Reshaping a nanobody interface against HSP20

The target is the small heat shock protein HSP20 from Syntrophoarchaeum, possibly just one domain of it.

Target sequence: MVDLPEEVFTTPPRDPIVDLFLADGEIHVTCELLGVDEESIHVCVKERTLVIHATGGMDIHTREIWLPVPVETDEIKKHYKNGVLEIILKQRSS

Starting nanobody: QVQLQESGGGLVQAGGSLRLSCAASGNVSSSNSYGWYRQAPGKEREFVAAIDGYGVILYADSVKGRFTISRDNAKNTVYLQMNSLKPEDTAVYYCASYPDPYWGQGTQVTVSS

Predicted starting complex, target first:
């Protein structure tokens, strides 16, 4: 089981909203990520896990999101707006 | 969370068909996404098929055209219809949810020549 502990000092603790959907050759992930500095947002993939790390104030936000298929680790697009992080991953060629 | 229970495995002759079921219970909804994976002895677990909460489907190349994933949201059940089975399809088949991964216990599929 992959639980991503995430606490936001300025809001009540809750599980962040994550949506993952498949597209042609891609995986699209959206993650609610409130109270973070956009420039602090770092994403990477370790094996089958998308790792999101960000900071806001004194808080450290880490989220691990398990992926249904392998992805290209060098082609990660991200976009953050209005407290929502969108990540686009490319499925690895089999 | 989510509990997953596979069923439908067994022994089948090459060229035959088998349907696996994965019953999901607990904190489930139609937005849940699921995948089928398999592990043969001495091999790493590999992806077979996935179906997301929007109904979009992905297959591994090795099973395209032979296997069909489907879901019945009223029963919170995911199916894997396996046709034209080959001995190399022999494996323990696992159901898993994503992006929060919960795994079933696995069901053995054995394809004899």
């Amino acid at each position: 089981m992959v639980d991503l502990p995430e606490e936001v000092f300025t809001t009540p603790p809750r599980d962040p909203i994550v949506d993952l959907f498949l597209a042609d050759g891609e995986i699209h992930v959206t993650c609610e990520l409130l109270g973070v500095d956009e420039e602090s947002i770092h994403v990477c993939v370790k094996e089958r896990t998308l790792v999101i790390h960000a900071t806001g104030g004194m808080d450290i936000h880490t989220r691990e999101i398990w992926l249904p298929v392998p992805v290209e680790t060098d082609e990660i697009k991200k976009h953050y707006k209005n407290g929502v992080l969108e990540i686009i991953l490319k499925q690895r060629s089999s | 969370q989510v509990q997953l229970q596979e069923s439908g495995g067994g022994l089948v002759q090459a060229g035959g068909s088998l349907r696996l079921s994965c019953a999901a219970s607990g904190n489930v909804s139609s937005s849940n996404s699921y995948g089928w994976y398999r592990q043969a002895p001495g091999k790493e677990r590999e992806f077979v098929a996935a179906i997301d909460g929007y109904g979009v489907i992905l297959y591994a190349d090795s099973v395209k055209g032979r296997f069909t994933i489907s879901r019945d949201n009223a029963k919170n059940t995911v199916y894997l219809q396996m046709n034209s089975l080959k001995p190399e399809d022999t494996a323990v088949y696992y159901c898993a949810s994503y992006p929060d991964p919960y795994w079933g216990q696995g069901t053995q599929v054995t394809v004899s020549s």

Residues are numbered sequentially along each chain, without an antibody numbering scheme. Nothing here comes from a binding experiment: every structure and effect is a prediction.

The nanobody starts out lying across strand residues and neighboring loops of the target. In CDR2, D52, Y54 and V56 meet target D19, F21 and L22, while L58 reaches target V69 and Q91. In CDR3, Y98, P99 and P101 cover target L20, W66 and P68. Framework residues Y37 and W103 also press on target W66, F47 touches target V69, and D61 hydrogen-bonds to target S94. Each mutant is built on the running best and compared with it.

1. V56->I/Y98->R alters the valine resting on target L22 and the tyrosine covering target L20, W66 and P68. The pair is expected to reduce affinity sharply, and the starting design stays. The mutant has no reliable pose. A charged arginine may suit that nonpolar patch poorly, though the larger isoleucine could also contribute.

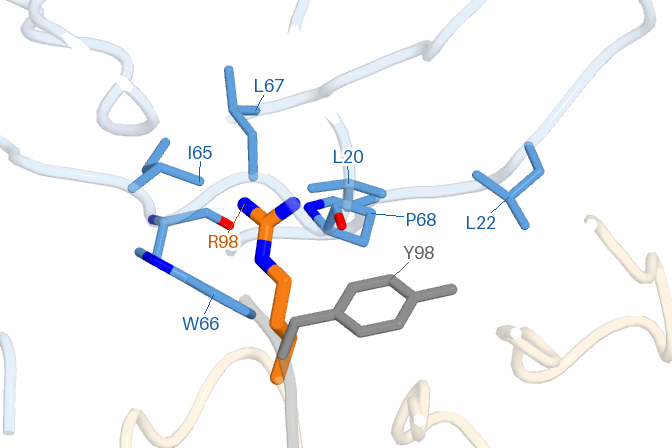
Y98->R near target L20, W66 and P68, overlaid on the earlier pose, with the old side chain gray, the new one orange and target residues blue. Dashes in these pictures mark polar contacts in a single prediction; some don't hold up in repeat predictions, and the text doesn't count them.

2. In Y54->N/V56->A, the tyrosine being replaced hydrogen-bonds to target D19 and lies against D19 and F21, and the valine touches target L22. This mutant is predicted to be strongly deleterious and is dropped. Its placement is uncertain. Shrinking two nearby side chains together may leave CDR2 too little contact surface.

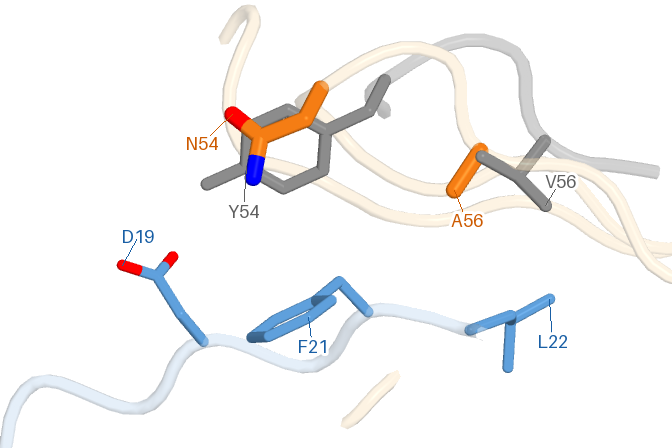
Y54->N/V56->A beside target D19, F21 and L22.

3. G53->R/V56->T adds a side chain where glycine makes no lasting contact and replaces the valine on target L22. It is expected to enhance affinity and becomes the running best. R53 forms a salt bridge with target D19, while T56, similar in shape to valine, stays on L22. The new charge pair is the likeliest reason, although the changes are not tested separately.

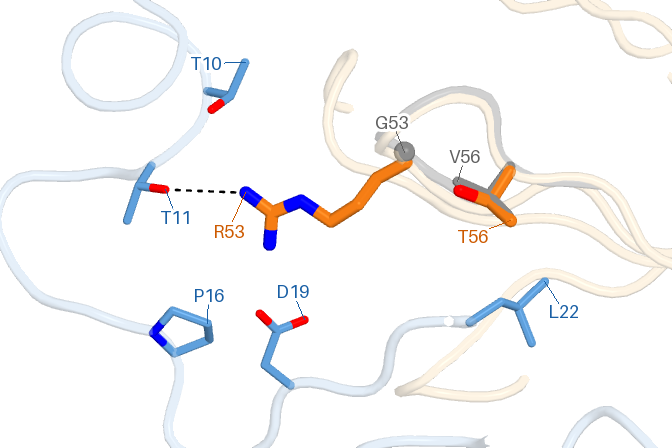
G53->R/V56->T with target D19 and L22, the old binder overlaid on the new pose.

4. S31->R/T56->L changes a CDR1 serine with no consistent contact and the threonine against target L22. A large reduction in affinity is expected, so neither change is kept. No dependable pose emerges. Leucine may be too bulky at position 56, but the arginine's part is unknown.

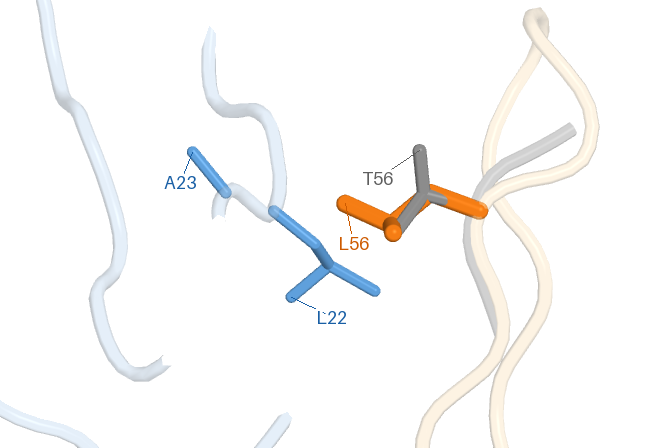
T56->L near target L22 and A23, overlaid on the earlier pose.

5. D52->N/P101->N replaces the aspartate that touches target L22 and hydrogen-bonds to its backbone, along with the proline on target W66. The prediction is strongly deleterious, and the mutant is set aside. Its binding mode is unresolved. Asparagine may be a weaker acceptor for the backbone bond, and losing proline may loosen CDR3.

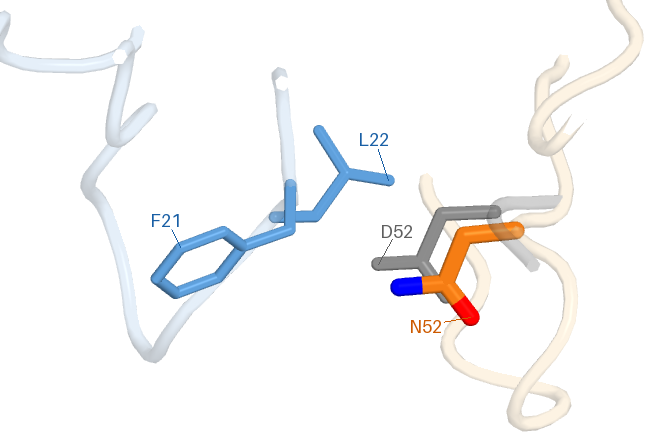
D52->N near target F21 and L22, overlaid on the earlier pose.

6. Y54->I/L58->M involves the tyrosine that hydrogen-bonds to target D19 and touches F21, and the leucine against target V69 and Q91. Affinity is expected to fall steeply, leaving the running best unchanged. With no trustworthy pose, contacts cannot explain the loss.

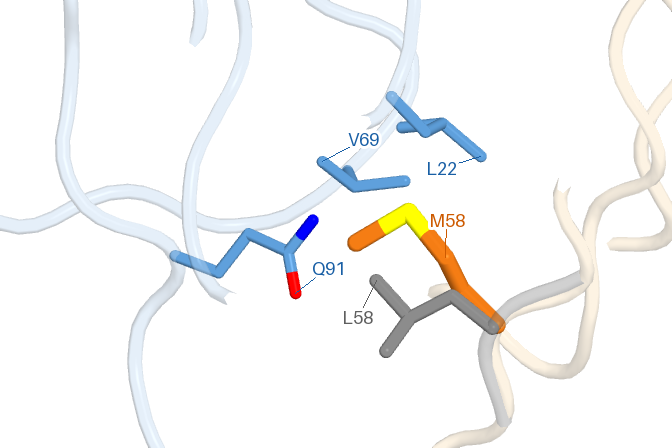
L58->M near target L22, V69 and Q91, overlaid on the earlier pose.

7. R53->K/Y98->H exchanges the arginine paired with target D19 and the tyrosine over target L20, W66 and P68. These changes are predicted to be highly deleterious and are discarded. The complex cannot be modelled with confidence. Lysine keeps the charge, so the smaller, more polar histidine is a plausible cause, though arginine's shape may matter too.

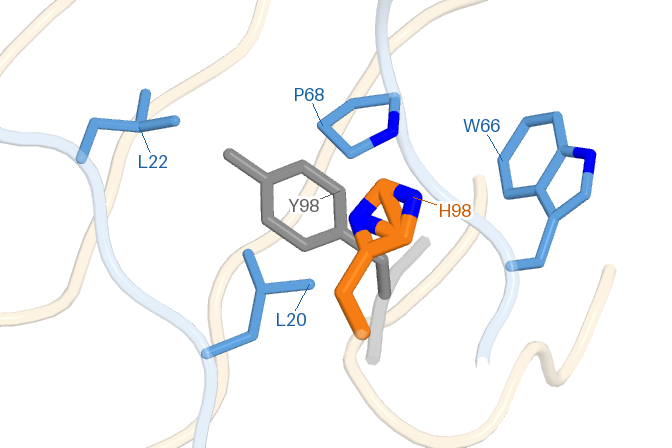
Y98->H with target L20, L22, W66 and P68.

8. Y54->N/L58->T again replaces the tyrosine at target D19 and F21 and the leucine at target V69 and Q91. The mutant is predicted to be beneficial and takes over as the running best. N54 only grazes F21, whereas T58 lies against target L22 and Q91 and hydrogen-bonds to Q91. Pairing a hydroxyl with the glutamine amide may explain the gain. Y54->N also appears in mutant 2, so its outcome evidently depends on the accompanying changes.

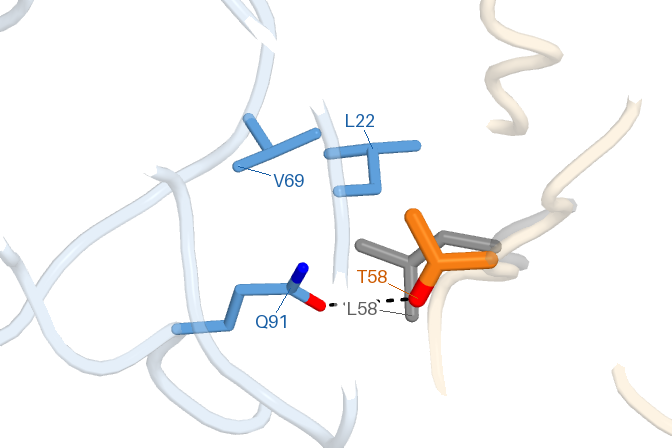
L58->T with target L22, V69 and Q91.

9. S33->G/I57->T changes one residue in CDR1 and one in CDR2, neither in steady contact with the target. An enhancement of affinity is expected, and both changes join the running best. G33 still makes no regular contact, and T57 just brushes target L22. The contacts do not explain the gain, which might come from loop shape.

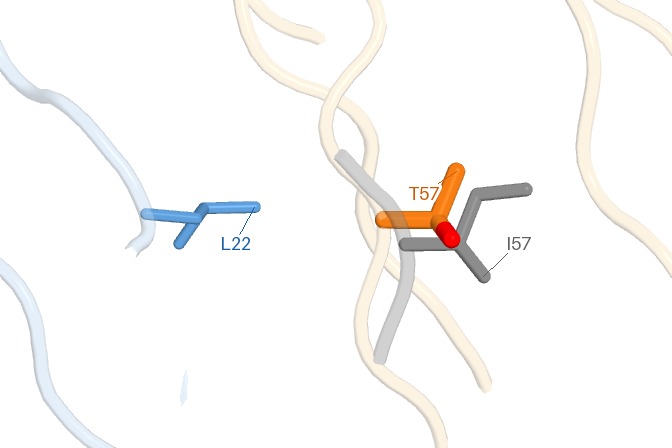
I57->T beside target L22.

10. D52->F/P99->L replaces the aspartate that touches target F21 and L22 and bonds to the L22 backbone, and the proline on target V18 and L20. This is predicted to be severely deleterious and goes no further. No convincing pose is found. Phenylalanine cannot make the side-chain hydrogen bond, and leucine lacks proline's rigidity, so either could be responsible.

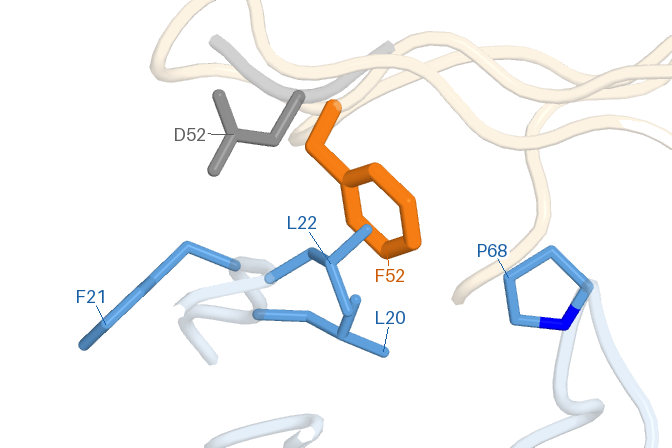
D52->F with target L20, F21, L22 and P68.

11. T56->S/Y98->G trims the threonine on target L22 and removes the ring covering target L20, W66 and P68. It is expected to reduce affinity greatly and is rejected. The pose becomes uncertain, probably because glycine leaves that hydrophobic patch uncovered. Losing threonine's methyl group may add to the cost.

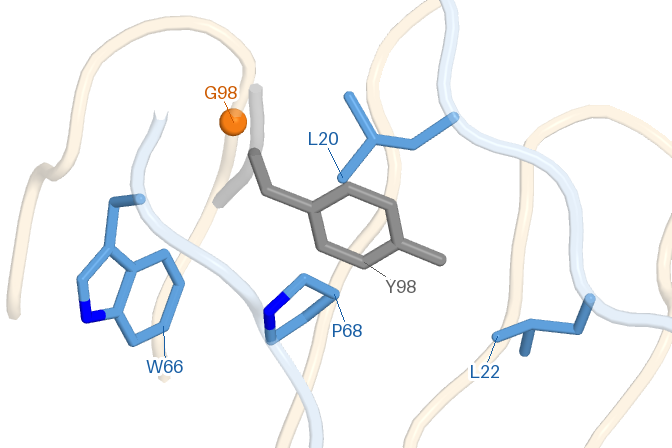
T56->S/Y98->G is represented by its change at position 98, near target L20, W66 and P68 and overlaid on the earlier pose.

12. R53->I/A96->L replaces the arginine that pairs with target D19 and touches F21, and the alanine against target W66. The mutant is predicted to be deleterious, so the running best stands. I53 keeps the F21 contact but loses the salt bridge. L96 still touches W66, but binder Y98 no longer does, perhaps crowded out. A new hydrogen bond from binder Y37 to target R48 apparently fails to compensate.

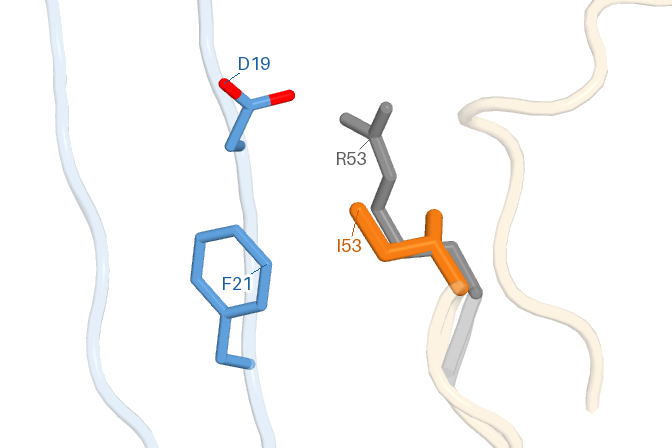
R53->I with target D19 and F21.

13. T58->L/P99->R restores leucine where threonine touches target L22 and hydrogen-bonds to Q91, and replaces the proline on target V18 and L20. A major loss of affinity is expected, and the pair is not retained. There is no reliable pose to inspect. Leucine cannot form the Q91 bond, and arginine would bring charge to a nonpolar site.

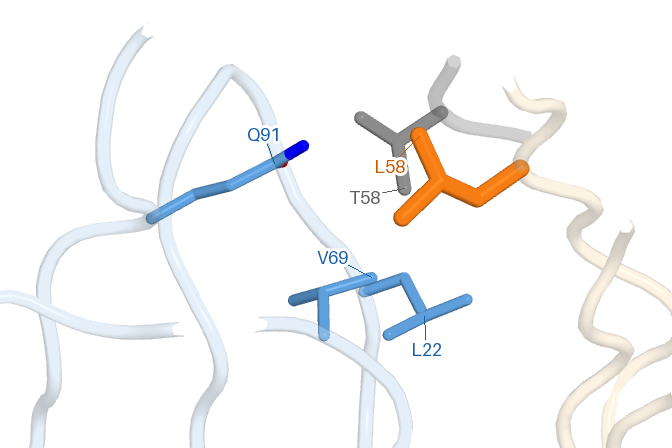
T58->L with target L22, V69 and Q91.

14. G33->A/T58->L adds a methyl group to a glycine without steady contacts and again replaces the threonine at target L22 and Q91. It is predicted to be strongly deleterious and is left behind. A33 skims target L20, and L58 contacts L22, V69 and Q91 without the hydrogen bond. Binder N32 gains hydrogen bonds to target D19 and the L20 backbone, while binder F47 loses target P70. The missing Q91 bond may matter, as may a shift around CDR1.

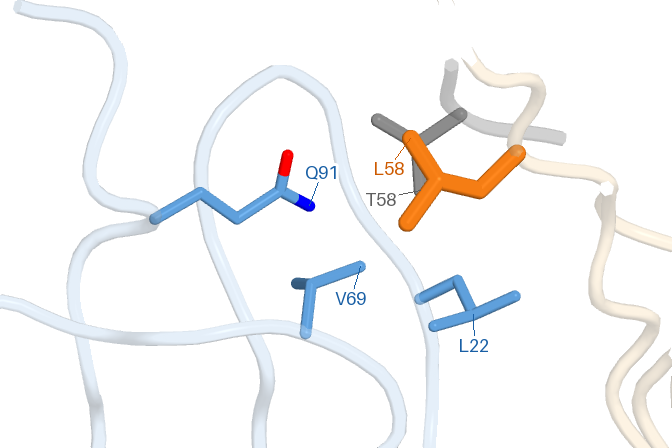
T58->L in the G33->A mutant, with target L22, V69 and Q91.

15. A50->S/I51->L alters two CDR2 residues in marginal contact, the alanine with target L22 and V69 and the isoleucine with L22. Affinity is expected to drop sharply, and the running best is kept. S50 lightly touches target L22, P68 and V69, and L51 makes no lasting contact. Binder R53 loses its packing on target F21, and T58 its packing on L22 and Q91, suggesting that these positions help hold CDR2 in place.

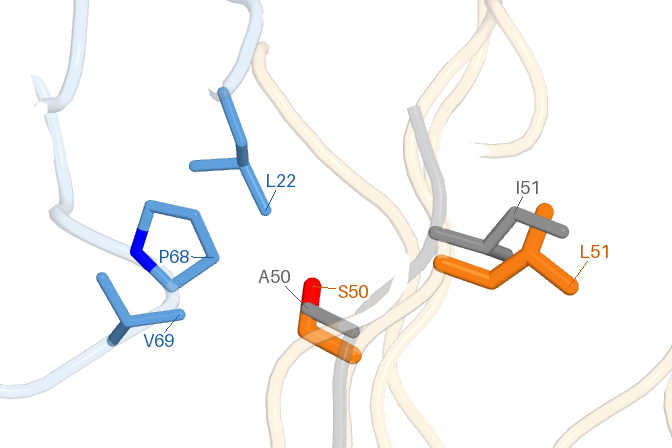
A50->S/I51->L with target L22, P68 and V69.

16. D52->Y/Y98->L changes the aspartate at target F21 and the L22 backbone, and the tyrosine over target L20, W66 and P68. The combination is predicted to be highly deleterious and is not adopted. It yields no credible pose. Tyrosine may be too large for the aspartate's place, and leucine may cover less of the patch than a ring does.

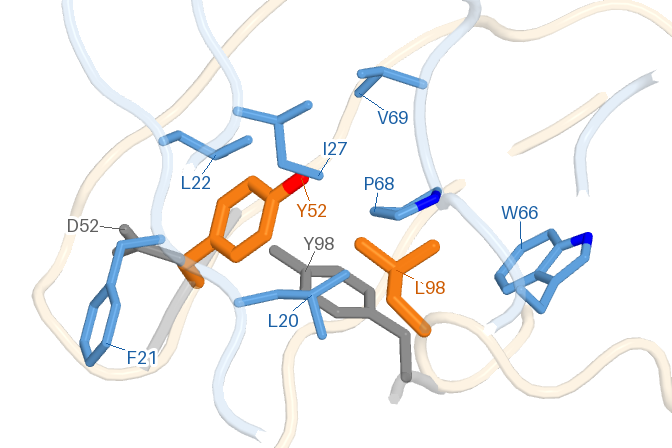
D52->Y/Y98->L near target L20, F21, L22, W66 and P68, overlaid on the earlier pose.

The best design overall is mutant 9, carrying S33->G/G53->R/Y54->N/V56->T/I57->T/L58->T. Its interface is modelled with confidence, and its predicted affinity is far better than that of the start.

Final nanobody: QVQLQESGGGLVQAGGSLRLSCAASGNVSSSNGYGWYRQAPGKEREFVAAIDRNGTTTYADSVKGRFTISRDNAKNTVYLQMNSLKPEDTAVYYCASYPDPYWGQGTQVTVSS

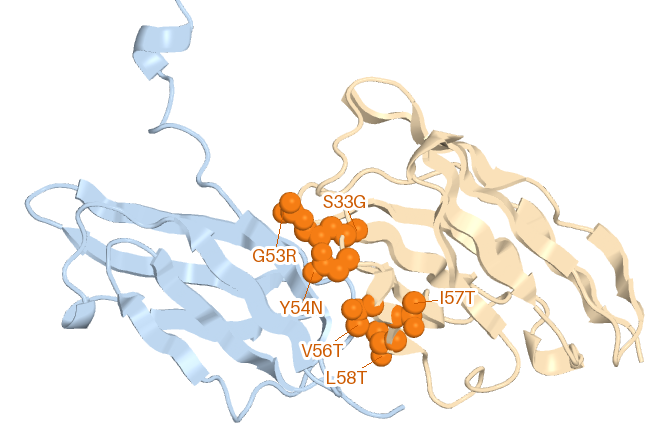
The final complex, with the target pale blue, the binder pale orange and side chains that differ from the start as orange spheres.

The predictions favor a binder that covers the hydrophobic patch at target L20, W66 and P68 with rings. Binder Y98 spans it, supported by P99, P101 and framework Y37 and W103, with a small A96 alongside and F47 on target V69 and P70. Around this patch they favor specific polar partners: D52 for the target L22 backbone, R53 for target D19 and T58 for target Q91. At position 56, compact, beta-branched threonine or valine appears to suit target L22, while position 54 can do without an aromatic ring.

The predictions argue against replacing D52, Y98 or the CDR3 prolines, giving up the D19 salt bridge or the Q91 hydrogen bond, making position 56 larger or smaller, or disturbing A50 and I51. Because every mutant carries two changes, these preferences are inferences rather than isolated effects.